Side-chain replacements in a minibinder against a MarR family regulator

A leucine projecting from a helix, among alanines and glutamines, is the landmark of this binding site on the MarR family transcriptional regulator from Lactobacillaceae. The binder is a helical protein of 91 residues. All structures and outcomes described here are computed predictions, plausible but not verified by measurement.

Target sequence: MDGRKISDLVRSIGIKQRMMADTHLRELGINAVQGRVIGYIADHQDHGVIQRELATAVQRRSASITSVLQGLEKRGLIERRVPADNGRNKQLYLTAAGQALVLQYDSLAAKINGQTVAGLTDAEMTAAVKLLTRINQNLPEI

Starting binder sequence: SRERARARAILDEYLKTAGTVNQIVVAFLATAIEMERELGDAERAAEIARELVDEYVRTTTSLTEAQKAELRENFRDFVALYLRKWRERNQ

Predicted structure:
Amino acid sequence: MDGRKISDLVRSIGIKQRMMADTHLRELGINAVQGRVIGYIADHQDHGVIQRELATAVQRRSASITSVLQGLEKRGLIERRVPADNGRNKQLYLTAAGQALVLQYDSLAAKINGQTVAGLTDAEMTAAVKLLTRINQNLPEI
Amino acid sequence: SRERARARAILDEYLKTAGTVNQIVVAFLATAIEMERELGDAERAAEIARELVDEYVRTTTSLTEAQKAELRENFRDFVALYLRKWRERNQ
Repeated sequence: MDGRKISDLVRSIGIKQRMMADTHLRELGINAVQGRVIGYIADHQDHGVIQRELATAVQRRSASITSVLQGLEKRGLIERRVPADNGRNKQLYLTAAGQALVLQYDSLAAKINGQTVAGLTDAEMTAAVKLLTRINQNLPEI
Repeated sequence: SRERARARAILDEYLKTAGTVNQIVVAFLATAIEMERELGDAERAAEIARELVDEYVRTTTSLTEAQKAELRENFRDFVALYLRKWRERNQ
């Protein structure tokens, strides 16, 4: 077996999961990159989030991070705050609406993950993690 | 009550831009979160928002019975998750 079947399955799984997420995100009125940005802010806002670290965490996109943040801010999902003693780097926070949206987004991710492994035993899940980790490590970092 | 009137005003603002059942659920959750931030009491905020959901479902003419059931179920599930996370954060 030359690995083509494994590669096709990995690609198909990724496409199916992305399509599931995209359908639900459209119903919430956000796109995938917006979802990743608000998820990152939700996870890190207790320690402060600046725009530069978002660009790194979300990686390269065709649209600039500035444009994404402006869109989220215009929709009332995030806000910027200036630290009282340091006004150079505004920090990003979720509004109440942004936090409500993240609750739905996190639940969607959990549902997709649950469907992905439905019917697998604990032993099968452990083996799958080990095998997929090794496969992932064979490929160069991009 | 004054808290309920405040929550109703917050909800009405969020509902202006809510077109889908999922967006309506977000509006109620956002209202609960704003009330929790004002009151410092997530359980009371959730109680007030739950009352507003019940009133909305009884009085709205824009949702089918299936959509009303979906709204109730989704709000219940998400507010329970919100309360669990709030308790973890505030212990």

That leucine is the target's L103. In the starting model, F78, L81, Y82 and K85 of binder helix 4 gather around it. Binder helix 2 lays V26, L29, A30, I33 and E34 along the target helix from A96 to Q104, while the binder's T20 and N22 form hydrogen bonds with target E27. Each variant is made from the best design so far and compared with it, and all replacements are in the binder.

1. With I33->E/F78->Y, the variant comes out far behind the starting design in the prediction. Binder I33 originally rests against target A96, Q99 and A100, and F78 against target L103, Q104 and S107. The variant cannot be placed reliably on the target, so its new contacts are unknown. A carboxylate among alanine methyl groups is a plausible cause, although the added tyrosine hydroxyl may also contribute.

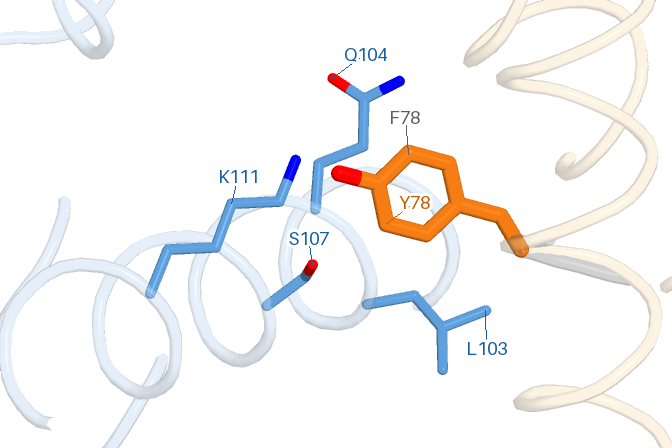
F78->Y is overlaid on the earlier design's pose, with the old side chain gray, the new one orange, and target L103, Q104, S107 and K111 blue. Dashes in these pictures mark polar contacts in a single prediction; only those that persist from model to model count as bonds in the text.

2. A30->V, in helix 2, leaves predicted binding about the same and is not kept. Alanine touches target A97, whereas valine meets the neighbouring A96. Elsewhere, the gains include a salt bridge from binder R89 to target D46, while binder N22 loses its hydrogen bond to target E27. The interface seems to accommodate the extra bulk without profiting from it.

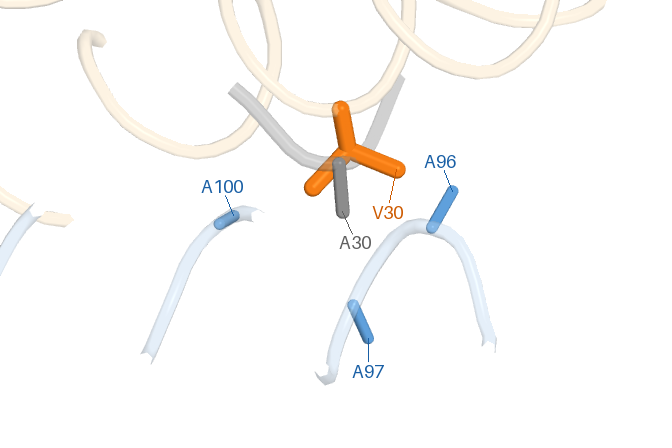
A30->V is shown beside target A96, A97 and A100.

3. Predicted binding is weaker after L29->Q, also in helix 2. Leucine covers target A100; glutamine instead forms a hydrogen bond with target Q104, and binder F78 loses contact with target Q104 and S107. The new bond apparently does not repay the lost nonpolar packing, and leucine stays.

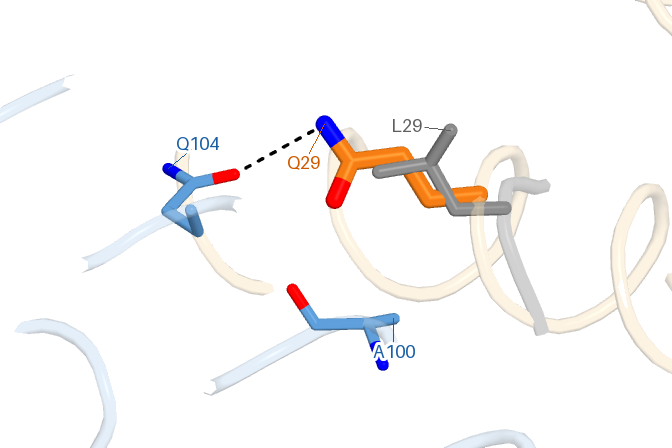
L29->Q is shown with target A100 and Q104.

4. F78->L, in helix 4, comes out ahead in the prediction and becomes the best design so far. Leucine meets target L103, Q104 and S107, just as phenylalanine does, and binder V26 now reaches target A100. A smaller side chain that remains hydrophobic may allow the helices to settle more snugly against the target.

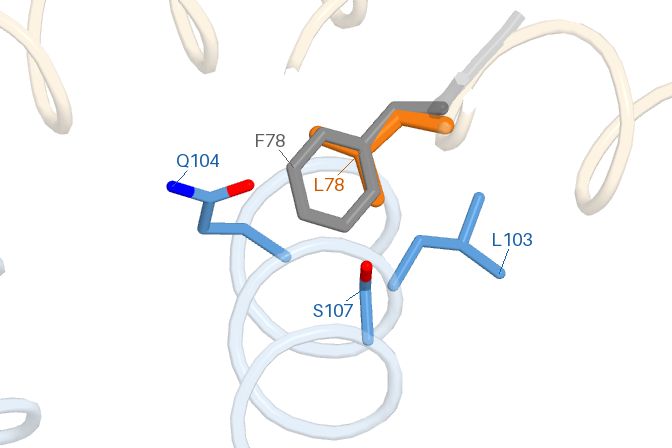
F78->L is shown against target L103, Q104 and S107.

5. Y82->W makes no appreciable difference to the prediction and is set aside. Either aromatic ring in this helix 4 position lies against target L103, so the larger indole finds no new partner. Binder E34 meanwhile loses contact with target A96.

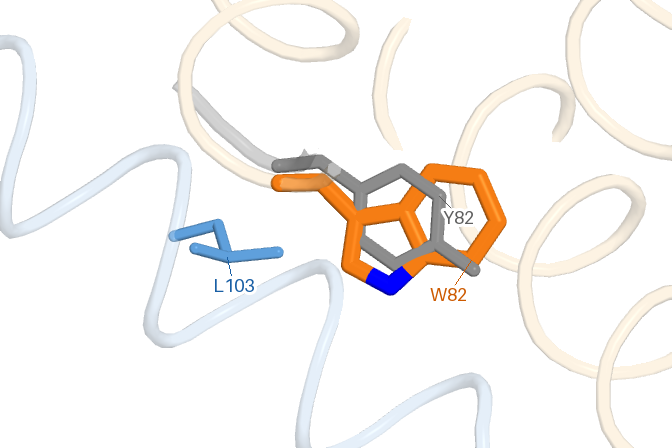
Y82->W is shown next to target L103.

6. The variant V25->A/L78->F falls behind in the prediction, so V25 and L78 remain. Binder position 25, in helix 2, only grazes target Q104 with either side chain. The restored phenylalanine touches target Q104 and S107 but misses L103, although binder K85 gains a salt bridge to target D106. Given variant 4, the reversal at position 78 is the likelier cause.

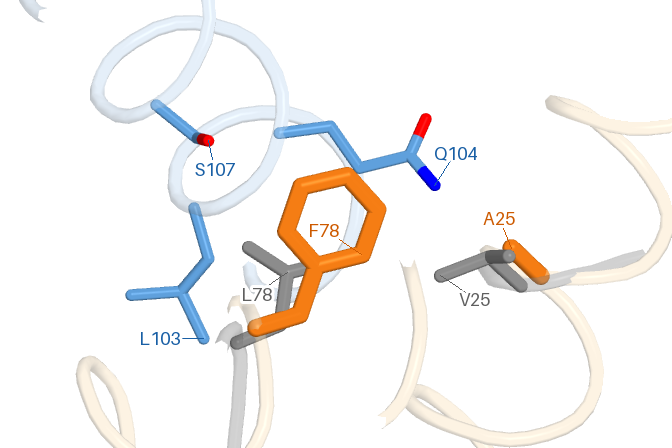
V25->A/L78->F is shown with target L103, Q104 and S107.

7. A30->M comes out level with the best design so far in the prediction and is not adopted. Methionine extends the contact from target A97 to A96 as well. Among other shifts, binder R37 gains a hydrogen bond to the backbone of target L94 but approaches the like-charged target R81, and binder T20 and N22 lose their hydrogen bonds to target E27. The gains and losses may cancel.

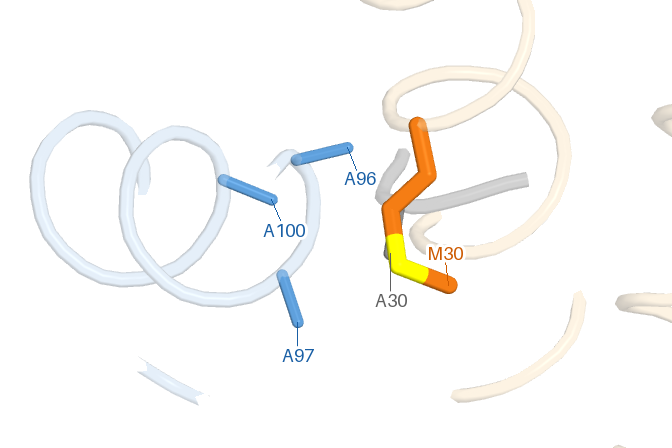
A30->M is shown beside target A96, A97 and A100.

8. For T20->R/A30->F, predicted binding is far weaker. Beforehand, T20 in a binder loop bonds to the backbone of target E27, and binder A30 touches target A97; afterwards, the model finds no dependable arrangement of the complex. A rigid ring may not fit where flexible methionine does, but its effect cannot be separated from that of the arginine. Both are discarded.

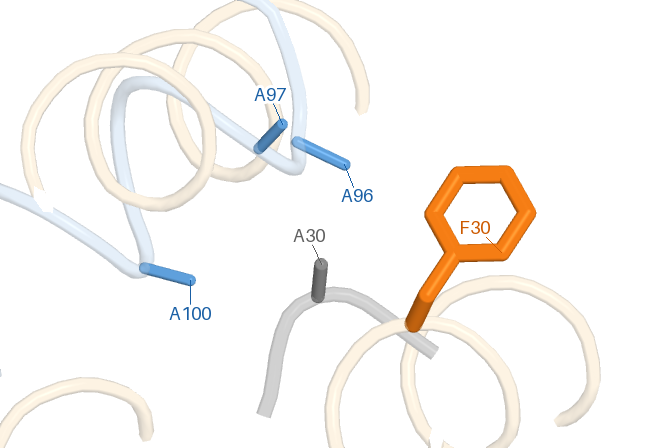
A30->F is overlaid on the earlier design's pose, near target A96, A97 and A100.

9. L29->D/E34->D puts the variant far behind in the prediction. In the best design so far, binder L29 lies against target A100 and L103, and binder E34 against target A96. No trustworthy placement emerges for the variant. Since glutamine at position 29 is already unfavourable, a charge on this nonpolar patch is the stronger suspect, though shortening E34 could add to the loss.

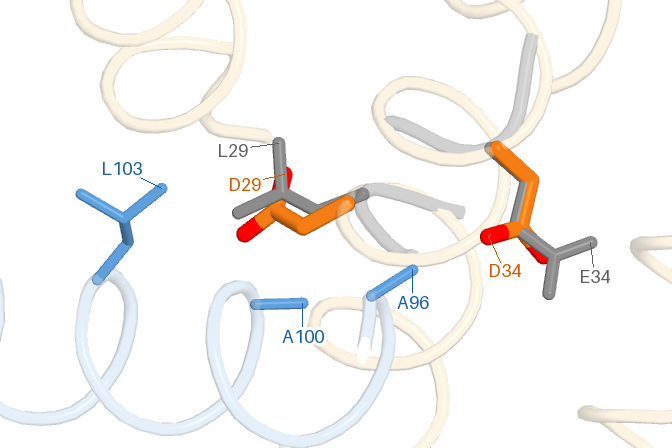
L29->D/E34->D is overlaid on the earlier design's pose, with target A96, A100 and L103.

10. The prediction hardly moves with A30->S/E34->Q, and neither replacement is kept. Serine preserves the contact with target A97, while glutamine draws back to the fringe of target A96. Binder V26 leaves target A100, and binder K85 gains a salt bridge to target D106. The result suggests that the negative charge at binder position 34 is dispensable.

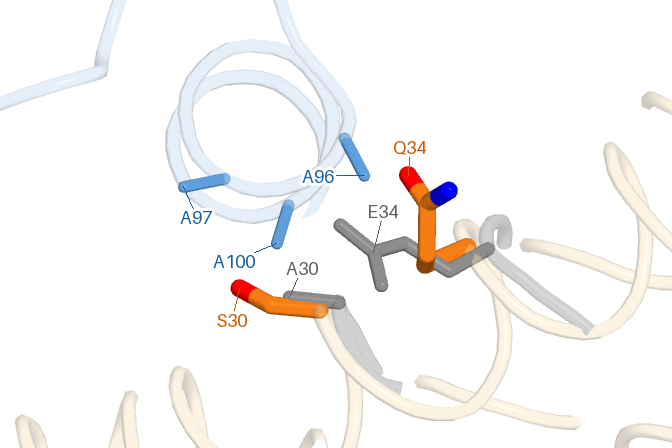
A30->S/E34->Q is shown with target A96, A97 and A100.

11. Y14->G, in helix 1, yields much the same predicted binding. Tyrosine reaches target A97, whereas glycine has no lasting contact, and binder E34 also slips away from target A96. These contacts appear to be peripheral, since an entire ring can go at little cost. With nothing gained, Y14 stays.

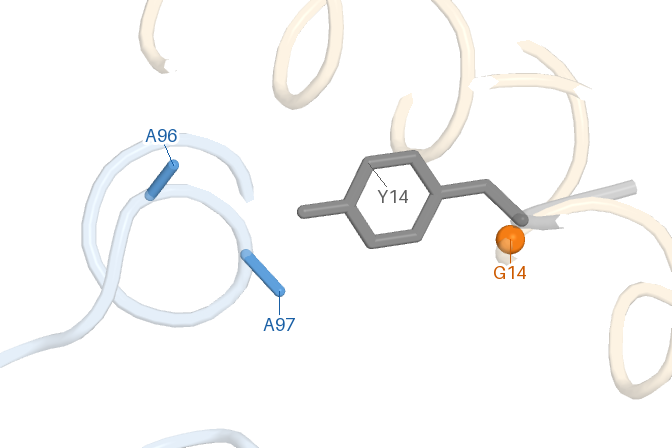
Y14->G is shown near target A96 and A97.

12. N22->W/D77->S comes out neither ahead nor behind in the prediction and is not carried forward. At binder position 22, hydrogen bonds to target E27 and Q104 give way to broad contact with target H24, E27, L28, Q104 and L108. Serine gives up the salt bridge from binder D77 to target K111, while binder N74 gains a hydrogen bond to target Q104. The added packing may offset the lost polar bonds, or both replacements may matter little.

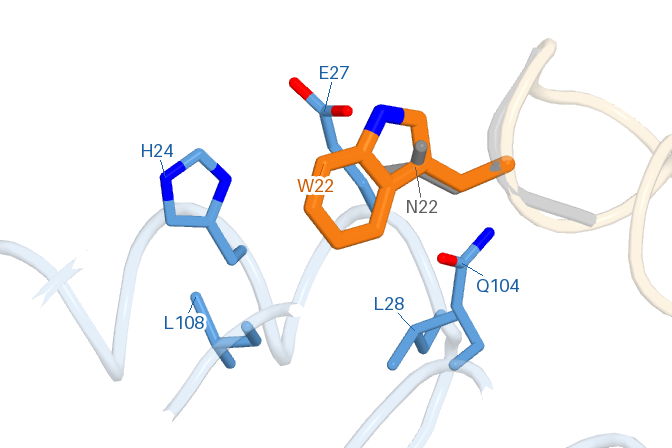
N22->W is shown among target H24, E27, L28, Q104 and L108.

13. Predicted binding is much weaker with I33->V/Y82->R. Valine, shorter by one carbon, retains target A96 but no longer reaches Q99 or A100. Arginine still lies against target L103, but binder K85 trades that leucine for a salt bridge to target D106, and binder V26 loses target A100. Poorer nonpolar cover of A100 and L103 could explain the result, though neither replacement can be blamed alone.

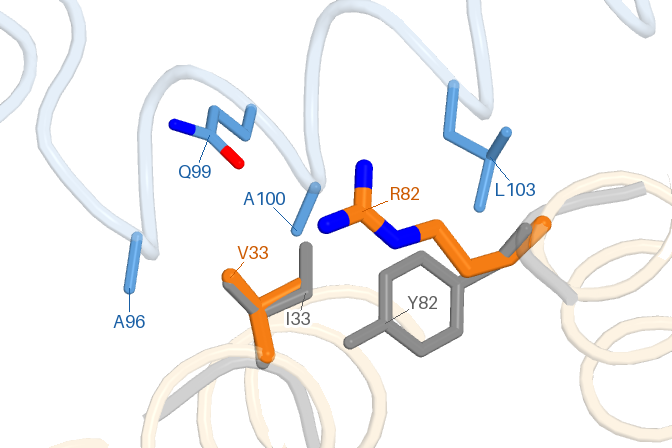
I33->V/Y82->R is shown with target A96, Q99, A100 and L103.

14. I33->K lands far behind in the prediction. Lysine touches target Q99 and forms a hydrogen bond with it, but abandons target A96 and A100; a new contact between binder L81 and target S107 does not compensate. This single replacement isolates position 33. Together with variants 1 and 13, it suggests a need for a nonpolar side chain large enough to span those alanines.

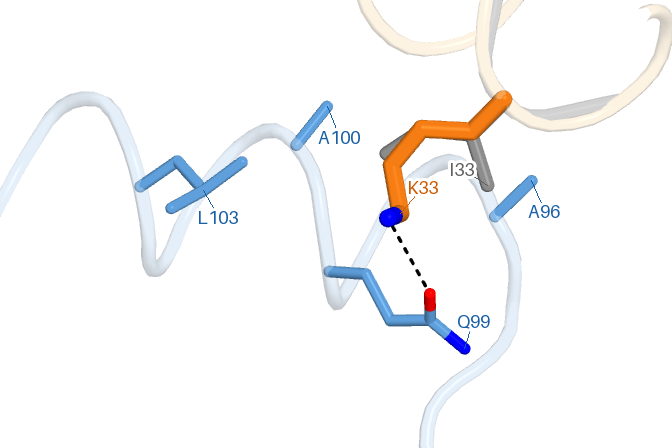
I33->K is shown beside target A96, Q99, A100 and L103.

15. After L29->V/R37->Q, both in helix 2, predicted binding is essentially unchanged, and the pair is not kept. Valine holds on to target A100 but falls short of L103. Glutamine gives up the arginine's contact with target A96 and merely brushes target Q99. Set beside variants 3 and 9, this suggests that nonpolar character matters more than length at binder position 29.

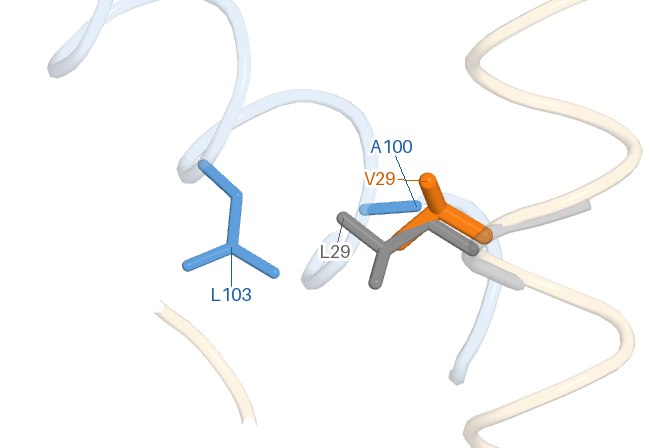
L29->V is shown with target A100 and L103.

16. T20->S roughly ties with the best design so far in the prediction, so threonine stays. Its hydrogen bond to the backbone of target E27 dwindles to a glancing contact with serine, while binder R89 gains a salt bridge to target D46. The loop's hydrogen bond therefore seems either minor or readily compensated.

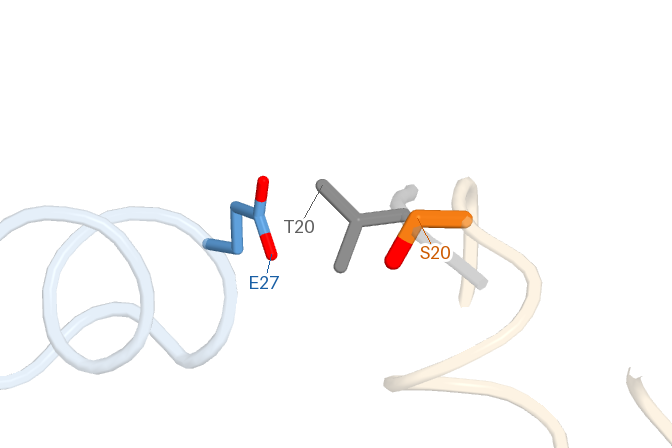
T20->S is shown next to target E27.

17. With Q23->M/Y82->W, predicted binding is stronger, and the variant becomes the best design so far. Binder Q23, in helix 2, only skims target E27, L28 and G29, whereas methionine settles against L28, a suitable partner for a flexible hydrophobic chain. Tryptophan keeps the tyrosine's contact with target L103. Because Y82->W alone is neutral in variant 5, methionine probably supplies the gain, although it may depend on the tryptophan.

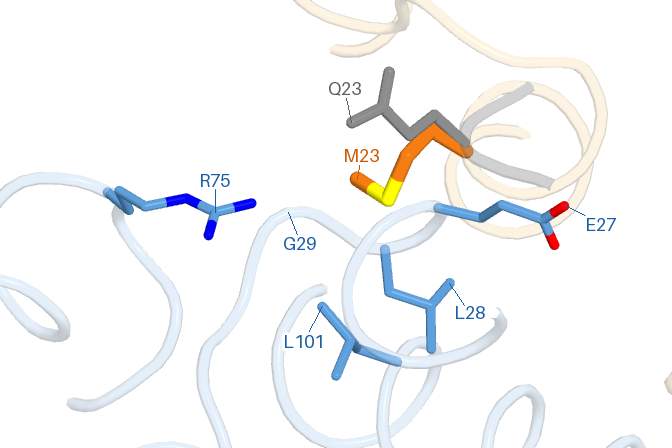
Q23->M is shown among target E27, L28, G29, R75 and L101.

18. L29->R comes out far behind in the prediction and is discarded. Arginine keeps the leucine's contacts with target A100 and L103 and adds Q104. Despite some new contacts nearby, binder N22 loses its backbone hydrogen bond to target Q104, binder A30 parts from target A97, and binder L81 from target L103. A long, charged side chain here probably is costly to bury and disturbs the fit of its neighbours.

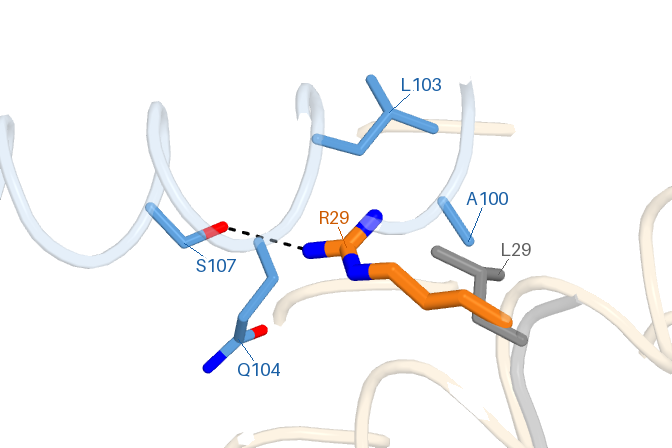
L29->R is shown against target A100, L103, Q104 and S107.

The best design overall is variant 17, which carries Q23->M/F78->L/Y82->W. It comes out far ahead of the starting design in the prediction, and its interface is modelled with confidence.

Final binder sequence: SRERARARAILDEYLKTAGTVNMIVVAFLATAIEMERELGDAERAAEIARELVDEYVRTTTSLTEAQKAELRENFRDLVALWLRKWRERNQ

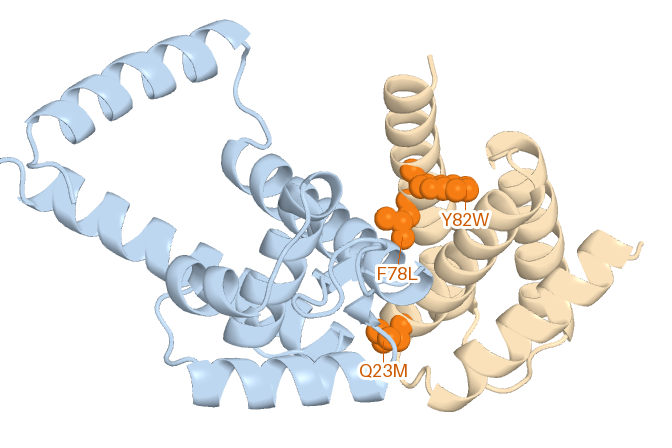
The final complex is shown with the target pale blue, the binder pale orange, and the side chains from Q23->M/F78->L/Y82->W as orange spheres.

The predictions favour a binder that covers target A96, A100 and L103 with closely fitting nonpolar side chains. On binder helix 2, position 33 does best with isoleucine, and position 29 suits leucine or, apparently, valine, with V26 adjoining them over target A100. On helix 4, leucine is preferred to phenylalanine at position 78, while L81, K85 and either tyrosine or tryptophan at position 82 surround target L103. Methionine at binder position 23, tested only alongside W82, extends this hydrophobic surface to target L28.

Binder positions 14, 20, 22, 34, 37 and 77 each tolerate some change without predicted benefit. Position 30 accepts alanine, serine, valine or methionine, but phenylalanine there is suspect, as are arginine at position 20 or 82 and valine at position 33, each seen only in a pair that fares badly. What the predictions most clearly disfavour is a polar or charged side chain at position 29, or a charged one at position 33, even when it brings a new hydrogen bond.